Nanobody variants against a GyrI-like protein

The target was a GyrI-like small molecule binding domain-containing protein: MPKREFLKLFRELYQPPAEPVMVDMPAMNFIMIDGSGDPETDPWHQQVVEAIYAVGYSIKFILKERSEDLDFVMPPLEGLWWAEDMTSFTEAEREDWQWTMMLMIPEPVDDEIYLEGHRKACAKKCLVAADLMRFEKFEEGLCAQIMHRGPYAEEGPTIERLHAFIAEQGRRPRGKHHEAYLSDPRRTKPGNMKTVLRQPVE

The starting nanobody, numbered sequentially along its chain, was: EVQLVESGGGLVQPGGSLTLSCAASGFAVSNNIMAWYRQAPGKKRELVAYIIPKRPIRYMKSVKGRFTISRDNAKNSVYLQMNSLRAEDTAVYYCAAVDKYKTDMYWGQGTLVTVSS

Computed backbone of the complex, before any changes:
Amino acid sequence: MPKREFLKLFRELYQPPAEPVMVDMPAMNFIMIDGSGDPETDPWHQQVVEAIYAVGYSIKFILKERSEDLDFVMPPLEGLWWAEDMTSFTEAEREDWQWTMMLMIPEPVDDEIYLEGHRKACAKKCLVAADLMRFEKFEEGLCAQIMHRGPYAEEGPTIERLHAFIAEQGRRPRGKHHEAYLSDPRRTKPGNMKTVLRQPVE
Amino acid sequence: EVQLVESGGGLVQPGGSLTLSCAASGFAVSNNIMAWYRQAPGKKRELVAYIIPKRPIRYMKSVKGRFTISRDNAKNSVYLQMNSLRAEDTAVYYCAAVDKYKTDMYWGQGTLVTVSS
């Protein structure tokens, strides 16, 4: 039986075209862990990502043991990014950034299944970041989004195109900058990397 | 040397209030994730609240609206204000800091809170 593939089931959300588009994000459940600072220099980010995948895979195996029909392909890692001081948002002030790393968790996972998966993951390995994990519904609503192709360091022009599109639609940014990571940077050439950039609007 | 020293625990009647303090040395609370945990007799240690650099603040659901975590960077201290206390809040309360470089936590020795009439 084929696994549920959310990149295909939610193609509009996870595989947008290279041109910016509007999308209405449905409420989805996520496991989330917060952090701050520059992920390239702060070891907390790596620990957070490790904990997210450890719990995510534990949940996946619990679902698969209950029924093969519930199995799924792991969705992309996602992140929310923001800063308290907007003048420092984009450049030399990465140490002031705040972020949430998160992973979409599909139906029928509820609090009970989440807690079981969390316990099993933590029993196998010391995962300090998992203590700070939460499972919650995230309702983002109307967003503009664009596919970024290339290294993360080259996102600036793509973000500018996204925000120009928002203005052309007569809208304003709200909430937090959102990214969905379709490529593993350790296994993908920088020029071939794909990242969905998503900005909630009002 | 990293040290976390809790104080402020004690005996209080249901509906009462206490303020727990955690004085840190050997690191800056402003730069680190700080948390309060509690452990009731015969139960596992559980997270109560945490605060990250710059924010946000998070609370476990059973204490939201009753407990407040805060920090004072000048005194290098973290606080837990506990209001509307209930018998089920009886526990040893621990201050903790994340050691992100060793994938571990620093722990205080704990302070006992007893809620009883």
């Amino acid at each position: 039986m084929p696994k549920r593939e959310f990149l295909k089931l939610f193609r509009e959300l996870y595989q947008p075209p290279a041109e910016p588009v509007m999308v209405d994000m449905p409420a989805m459940n996520f496991i989330m862990i917060d952090g701050s600072g520059d992920p390239e220099t702060d070891p907390w980010h790596q620990q957070v990502v490790e904990a997210i995948y450890a719990v995510g895979y534990s949940i996946k195996f619990i679902l698969k043991e209950r029924s093969e029909d519930l199995d799924f392909v792991m969705p992309p890692l996602e992140g929310l990014w923001w800063a308290e001081d907007m003048t420092s948002f984009t450049e030399a002030e990465r140490e002031d950034w705040q972020w949430t790393m998160m992973l979409m968790i599909p139906e029928p996972v509820d609090d009970e299944i989440y807690l079981e998966g969390h316990r099993k993951a933590c029993a196998k390995k010391c995962l300090v970041a998992a203590d700070l994990m939460r499972f919650e519904k995230f309702e983002e609503g109307l967003c503009a989004q664009i596919m970024h192709r290339g290294p993360y360091a080259e996102e600036g022009p793509t973000i500018e195109r996204l925000h120009a599109f928002i203005a052309e639609q007569g809208r304003r940014p709200r909430g937090k900058h959102h990214e969905a990571y379709l490529s593993d940077p350790r296994r993908t050439k920088p020029g071939n990397m794909k990242t969905v950039l998503r900005q909630p609007v009002e | 040397e990293v040290q976390l020293v809790e104080s402020g625990g004690g005996l209080v009647q249901p509906g009462g209030s206490l303020t727990l303090s955690c004085a840190a040395s050997g690191f800056a609370v402003s730069n680190n994730i700080m948390a309060w945990y509690r452990q009731a007799p015969g139960k596992k240690r559980e997270l109560v609240a945490y605060i990250i650099p710059k924010r946000p603040i998070r609370y476990m659901k059973s204490v939201k609206g009753r407990f407040t975590i805060s920090r004072d960077n000048a005194k290098n201290s973290v606080y837990l204000q506990m209001n509307s206390l209930r018998a089920e809040d009886t526990a040893v309360y621990y201050c903790a800091a994340v050691d992100k470089y060793k994938t571990d936590m620093y722990w205080g020795q704990g302070t006992l809170v007893t809620v009883s009439s």

Every binding outcome below was computed from predicted structures, and nothing was measured.

The first design combined K54R in CDR2 with K100E in CDR3, and in the modelled complex it bound less favorably than its parent, the starting nanobody. Binder K54 had formed a salt bridge with target D96. Binder K100 had formed another with target D42, while resting against D42, P43 and W44 and making a backbone hydrogen bond to Q47. The variant could not be placed reliably. Glutamate may have been repelled by target D42, but neither mutation was tested alone, and both were dropped.

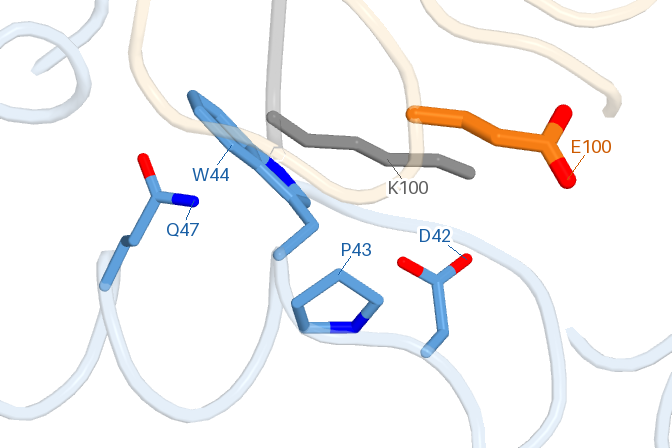
K100E is laid onto the parent's pose beside target D42, P43, W44 and Q47, with the old side chain gray, the new one orange and target residues blue. Each close-up shows one of several predicted models, with close polar atoms joined by dashes; the text goes by what most predictions agree on, which may be fewer bonds.

With D104V in CDR3, predicted engagement of the target waned. Binder D104 had only grazed target V128, so its contacts did not explain why the variant's position became uncertain. Valine may have been a poor match for a site facing mostly solvent. The parent was kept.

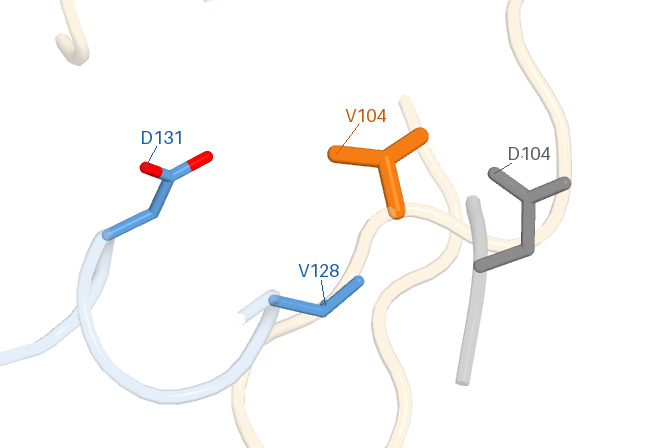
D104V is laid onto the parent's pose near target V128 and D131.

Introducing K100R decreased the binder's predicted affinity, and no dependable binding geometry emerged. Arginine preserved the positive charge that had paired with target D42, which suggested that charge alone was insufficient. Its broad guanidinium group may have fitted less well beside target P43 and W44. Lysine stayed.

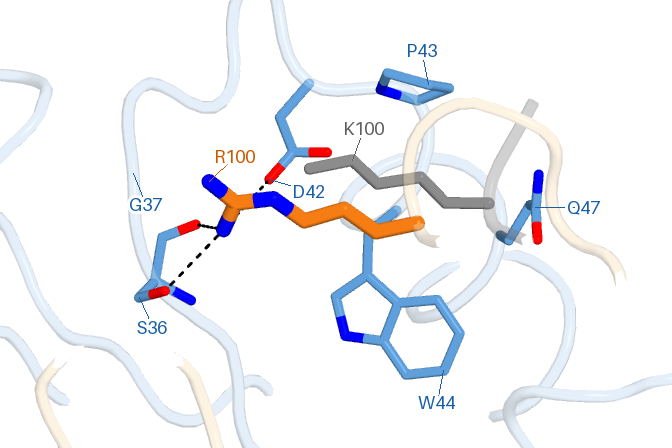
K100R is shown with target D42, P43, W44 and Q47.

Predicted binding after P56L in CDR2 was greatly improved. Proline had only brushed target D34 and Q98, whereas leucine packed against D34 on a target strand. Binder K54 and R55 also gained packing against target D96 and E84, respectively. Leucine's longer reach, or release of proline's backbone constraint, may have let the loop settle closer. This design became the parent.

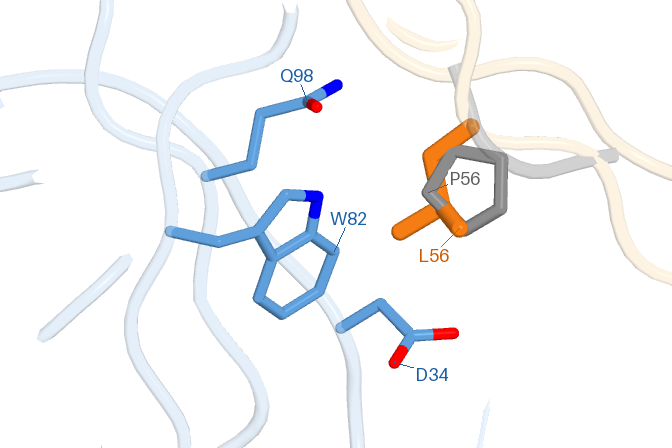
P56L is shown with target D34, W82 and Q98.

The L56K variant showed sharply reduced binding in the prediction. Lysine kept the contact with target D34 and added W82, and binder K54 gained packing on target Q98. However, the new charge sat near target K176, and binder R55 lost its packing and salt bridge with target E84. Repulsion may have unsettled the loop, and leucine was retained.

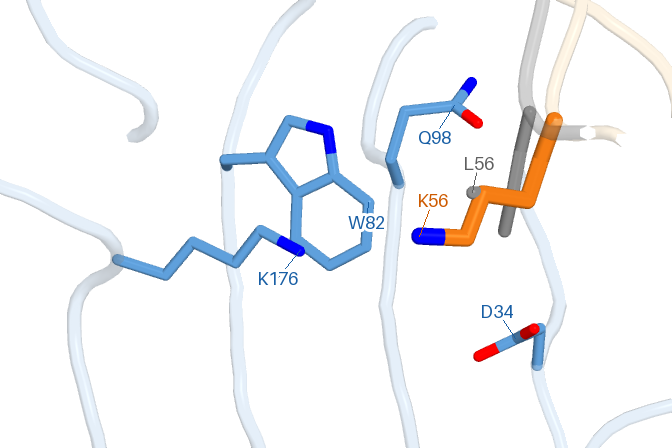
L56K is shown with target D34, W82, Q98 and K176.

In the modelled complex, the K100T variant bound far less favorably than the parent. Its placement was unreliable, and it was set aside. Threonine is short and neutral, so it could not replace the salt bridge to target D42 and probably could not match lysine's reach across target P43 and W44.

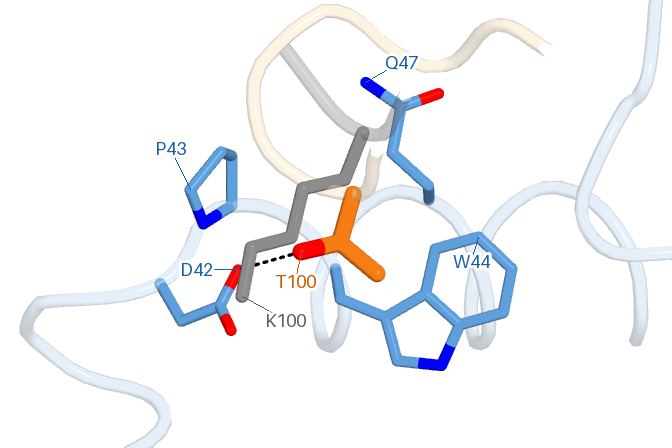
K100T is shown with target D42, P43, W44 and Q47.

With R58Y in CDR2, predicted engagement of the target intensified. Arginine had formed a salt bridge with target D34, but lay near the positive charges of target R134 and K176. Tyrosine gave up the bridge and kept the packing on R134. Binder Y50 gained packing on target D34 and a hydrogen bond to R134, binder Y37 shifted its hydrogen bond to the backbone of target D131, and binder K54 lost packing on target D96. In this parent, relief of repulsion and the new Y50 contacts may have outweighed the losses. R58Y was carried forward.

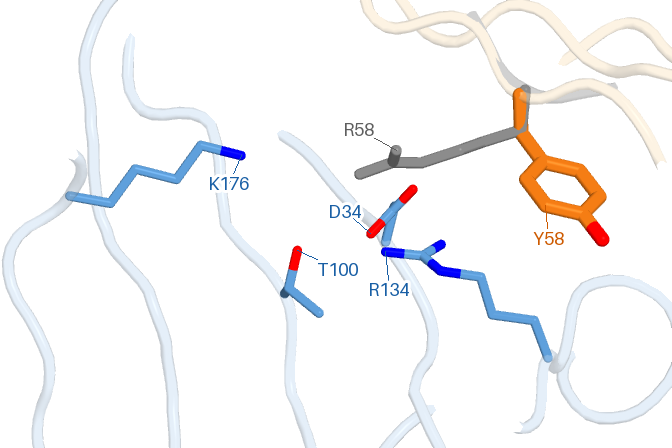
R58Y is shown with target D34, T100, R134 and K176.

Introducing I33F into CDR1 greatly decreased predicted affinity. Isoleucine had nestled against the hydrophobic side chains of target W44 and L132, both in helices. The variant gave no trustworthy complex, perhaps because the rigid ring was too large for that space. The parent stood.

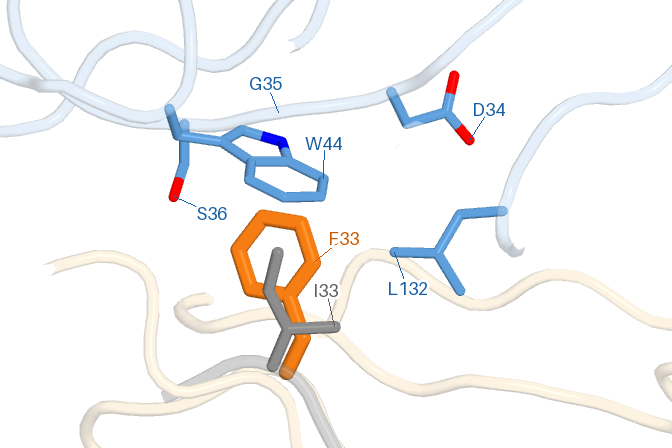
I33F is shown with target D34, G35, S36, W44 and L132.

Predicted binding after L56R was much reduced. Leucine had packed against target D34 and W82 in this parent, while the arginine variant could not be positioned with confidence and was dropped. Together with L56K, this suggested that positive charge here was poorly tolerated, plausibly because of target K176.

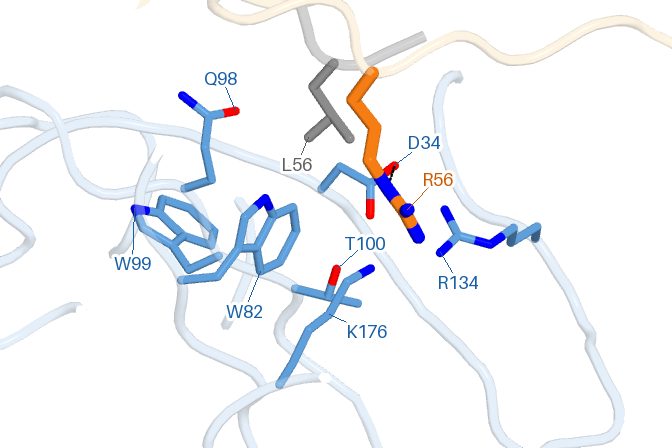
L56R is shown with target D34, W82, Q98, R134 and K176.

The V98W variant, mutated in CDR3, showed far weaker predicted binding. Binder V98 had sat against target W44 and V128, and with tryptophan the binding arrangement became uncertain. As with I33F, a large aromatic group probably crowded the helical patch. Valine was kept.

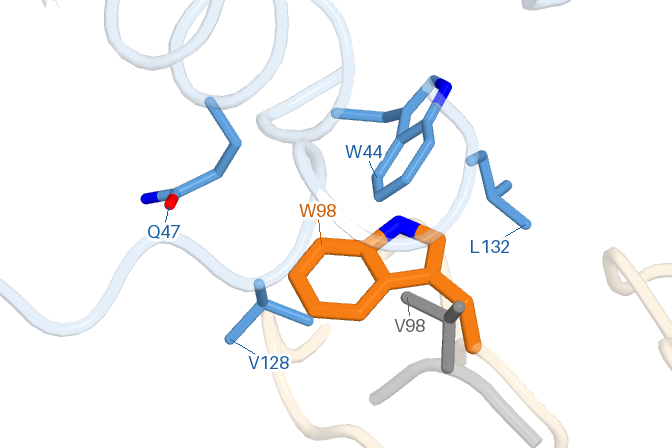
V98W is shown with target W44, Q47, V128 and L132.

In the modelled complex, the D104K variant bound more favorably than the parent and replaced it. Lysine, like aspartate, only skimmed target V128, so direct contacts did not account for the gain. Both charged residues had fared better in their comparisons than valine, consistent with a preference for a polar side chain.

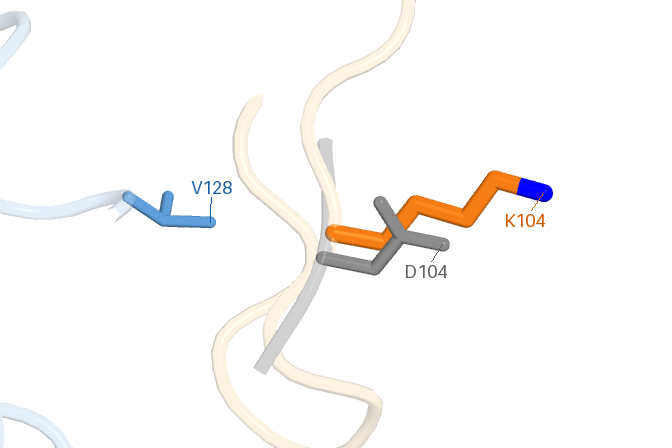
D104K is shown with target V128.

With Y101D in CDR3, predicted engagement fell steeply. Tyrosine had packed on target P43, which aspartate hardly reached. Binder K100 also lost its packing on P43 and its backbone hydrogen bond to target Q47, and binder T103 lost its packing on target V128. The ring therefore seemed to help seat the surrounding loop, and tyrosine stayed.

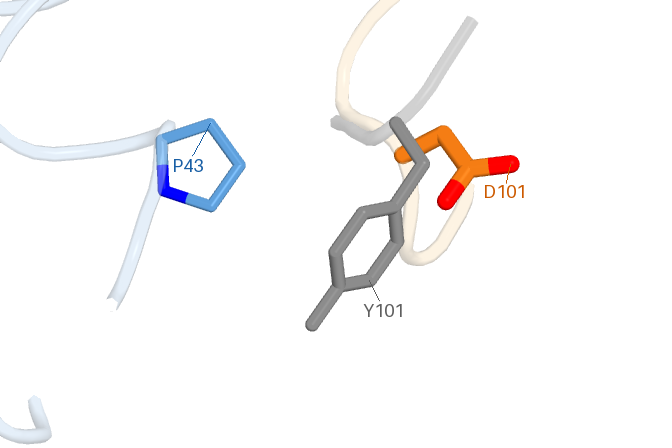
Y101D is shown with target P43.

Introducing K100Y and T103N together greatly decreased predicted affinity. Binder Y100 kept the packing on target D42, P43 and W44 and the backbone hydrogen bond to Q47, but lacked the salt bridge. Binder T103 had packed on target Q47 and V128, whereas asparagine only glanced off those residues and target C126. Elsewhere, binder K54 gained a backbone hydrogen bond to target Q98, and binder L56 gained packing on target G35. Either mutation could have caused the decline, and neither was kept.

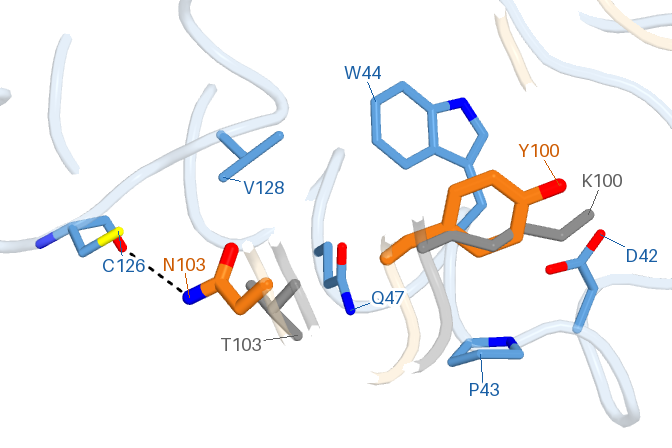
K100Y and T103N are shown with target D42, P43, W44, Q47, C126 and V128.

Predicted binding after Y101W was about the same. Tryptophan rested on target P43 as tyrosine had, suggesting that either aromatic face could cover the proline and that the larger ring added little. The parent was retained.

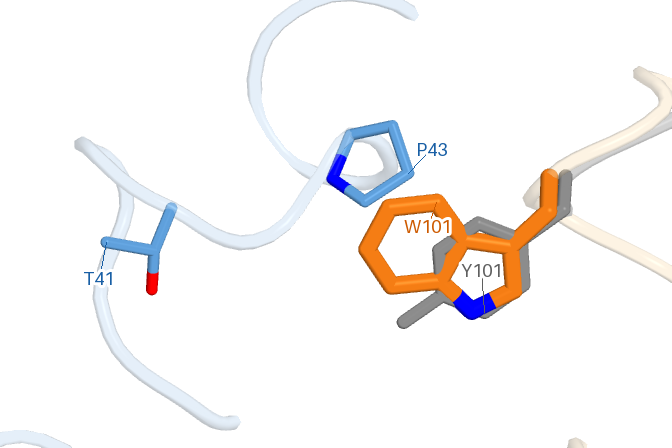
Y101W is shown with target T41 and P43.

The variant combining P53G and Y58R in CDR2 showed improved predicted binding and became the parent. Binder P53 had made a backbone hydrogen bond to target S36, with which glycine had only slight contact. The restored R58 regained its salt bridge to target D34 and still packed on target R134, again close to the charges of R134 and K176. Binder I33 lost its packing on target L132. Since arginine had fared worse than tyrosine earlier, glycine's flexibility may have helped accommodate it, but P53G was never tested alone.

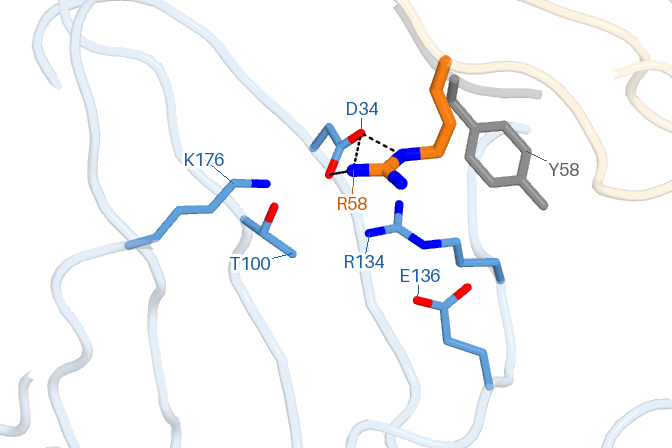
Y58R is shown with target D34, T100, R134, E136 and K176.

This last design was the best overall and was predicted to bind far better than the start. It carried P53G, P56L and D104K, with position 58 back at arginine: EVQLVESGGGLVQPGGSLTLSCAASGFAVSNNIMAWYRQAPGKKRELVAYIIGKRLIRYMKSVKGRFTISRDNAKNSVYLQMNSLRAEDTAVYYCAAVDKYKTKMYWGQGTLVTVSS

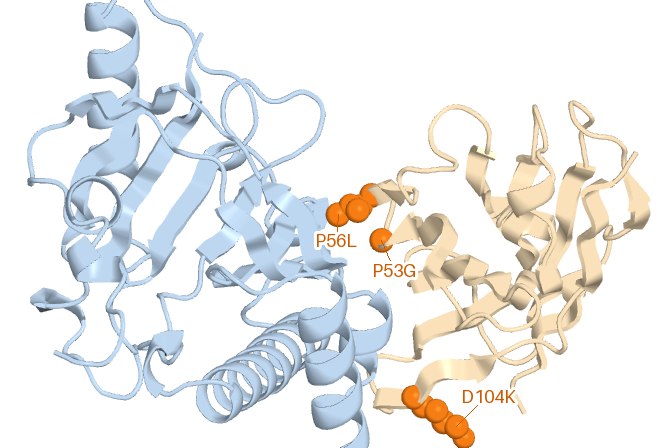
The final complex is shown with the target pale blue, the binder pale orange and side chains that differ from the start as orange spheres.

On the target's helical side, the predictions favored lysine at binder position 100, where it paired with target D42 and lay across P43 and W44. Every design that replaced it fared worse, even with arginine. They also favored an aromatic ring at binder 101 against target P43, and compact aliphatic residues at binder 33 and 98 against target W44. Binder T103 and M105 added packing on target V128, and lysine was the preferred residue tried at the peripheral position 104.

Along the target's strands, the predictions favored leucine at binder 56, against target D34, W82 and Q98. Binder Y50 and I52 also engaged target D34, and binder K54 paired with target D96, though none was varied alone. Position 58 appeared to depend on context, with tyrosine preferred alongside binder P53 and arginine present alongside G53 in the best design. The predictions argued against bulky rings at binder 33 and 98, positive charge at 56, aspartate at 101 and valine at 104.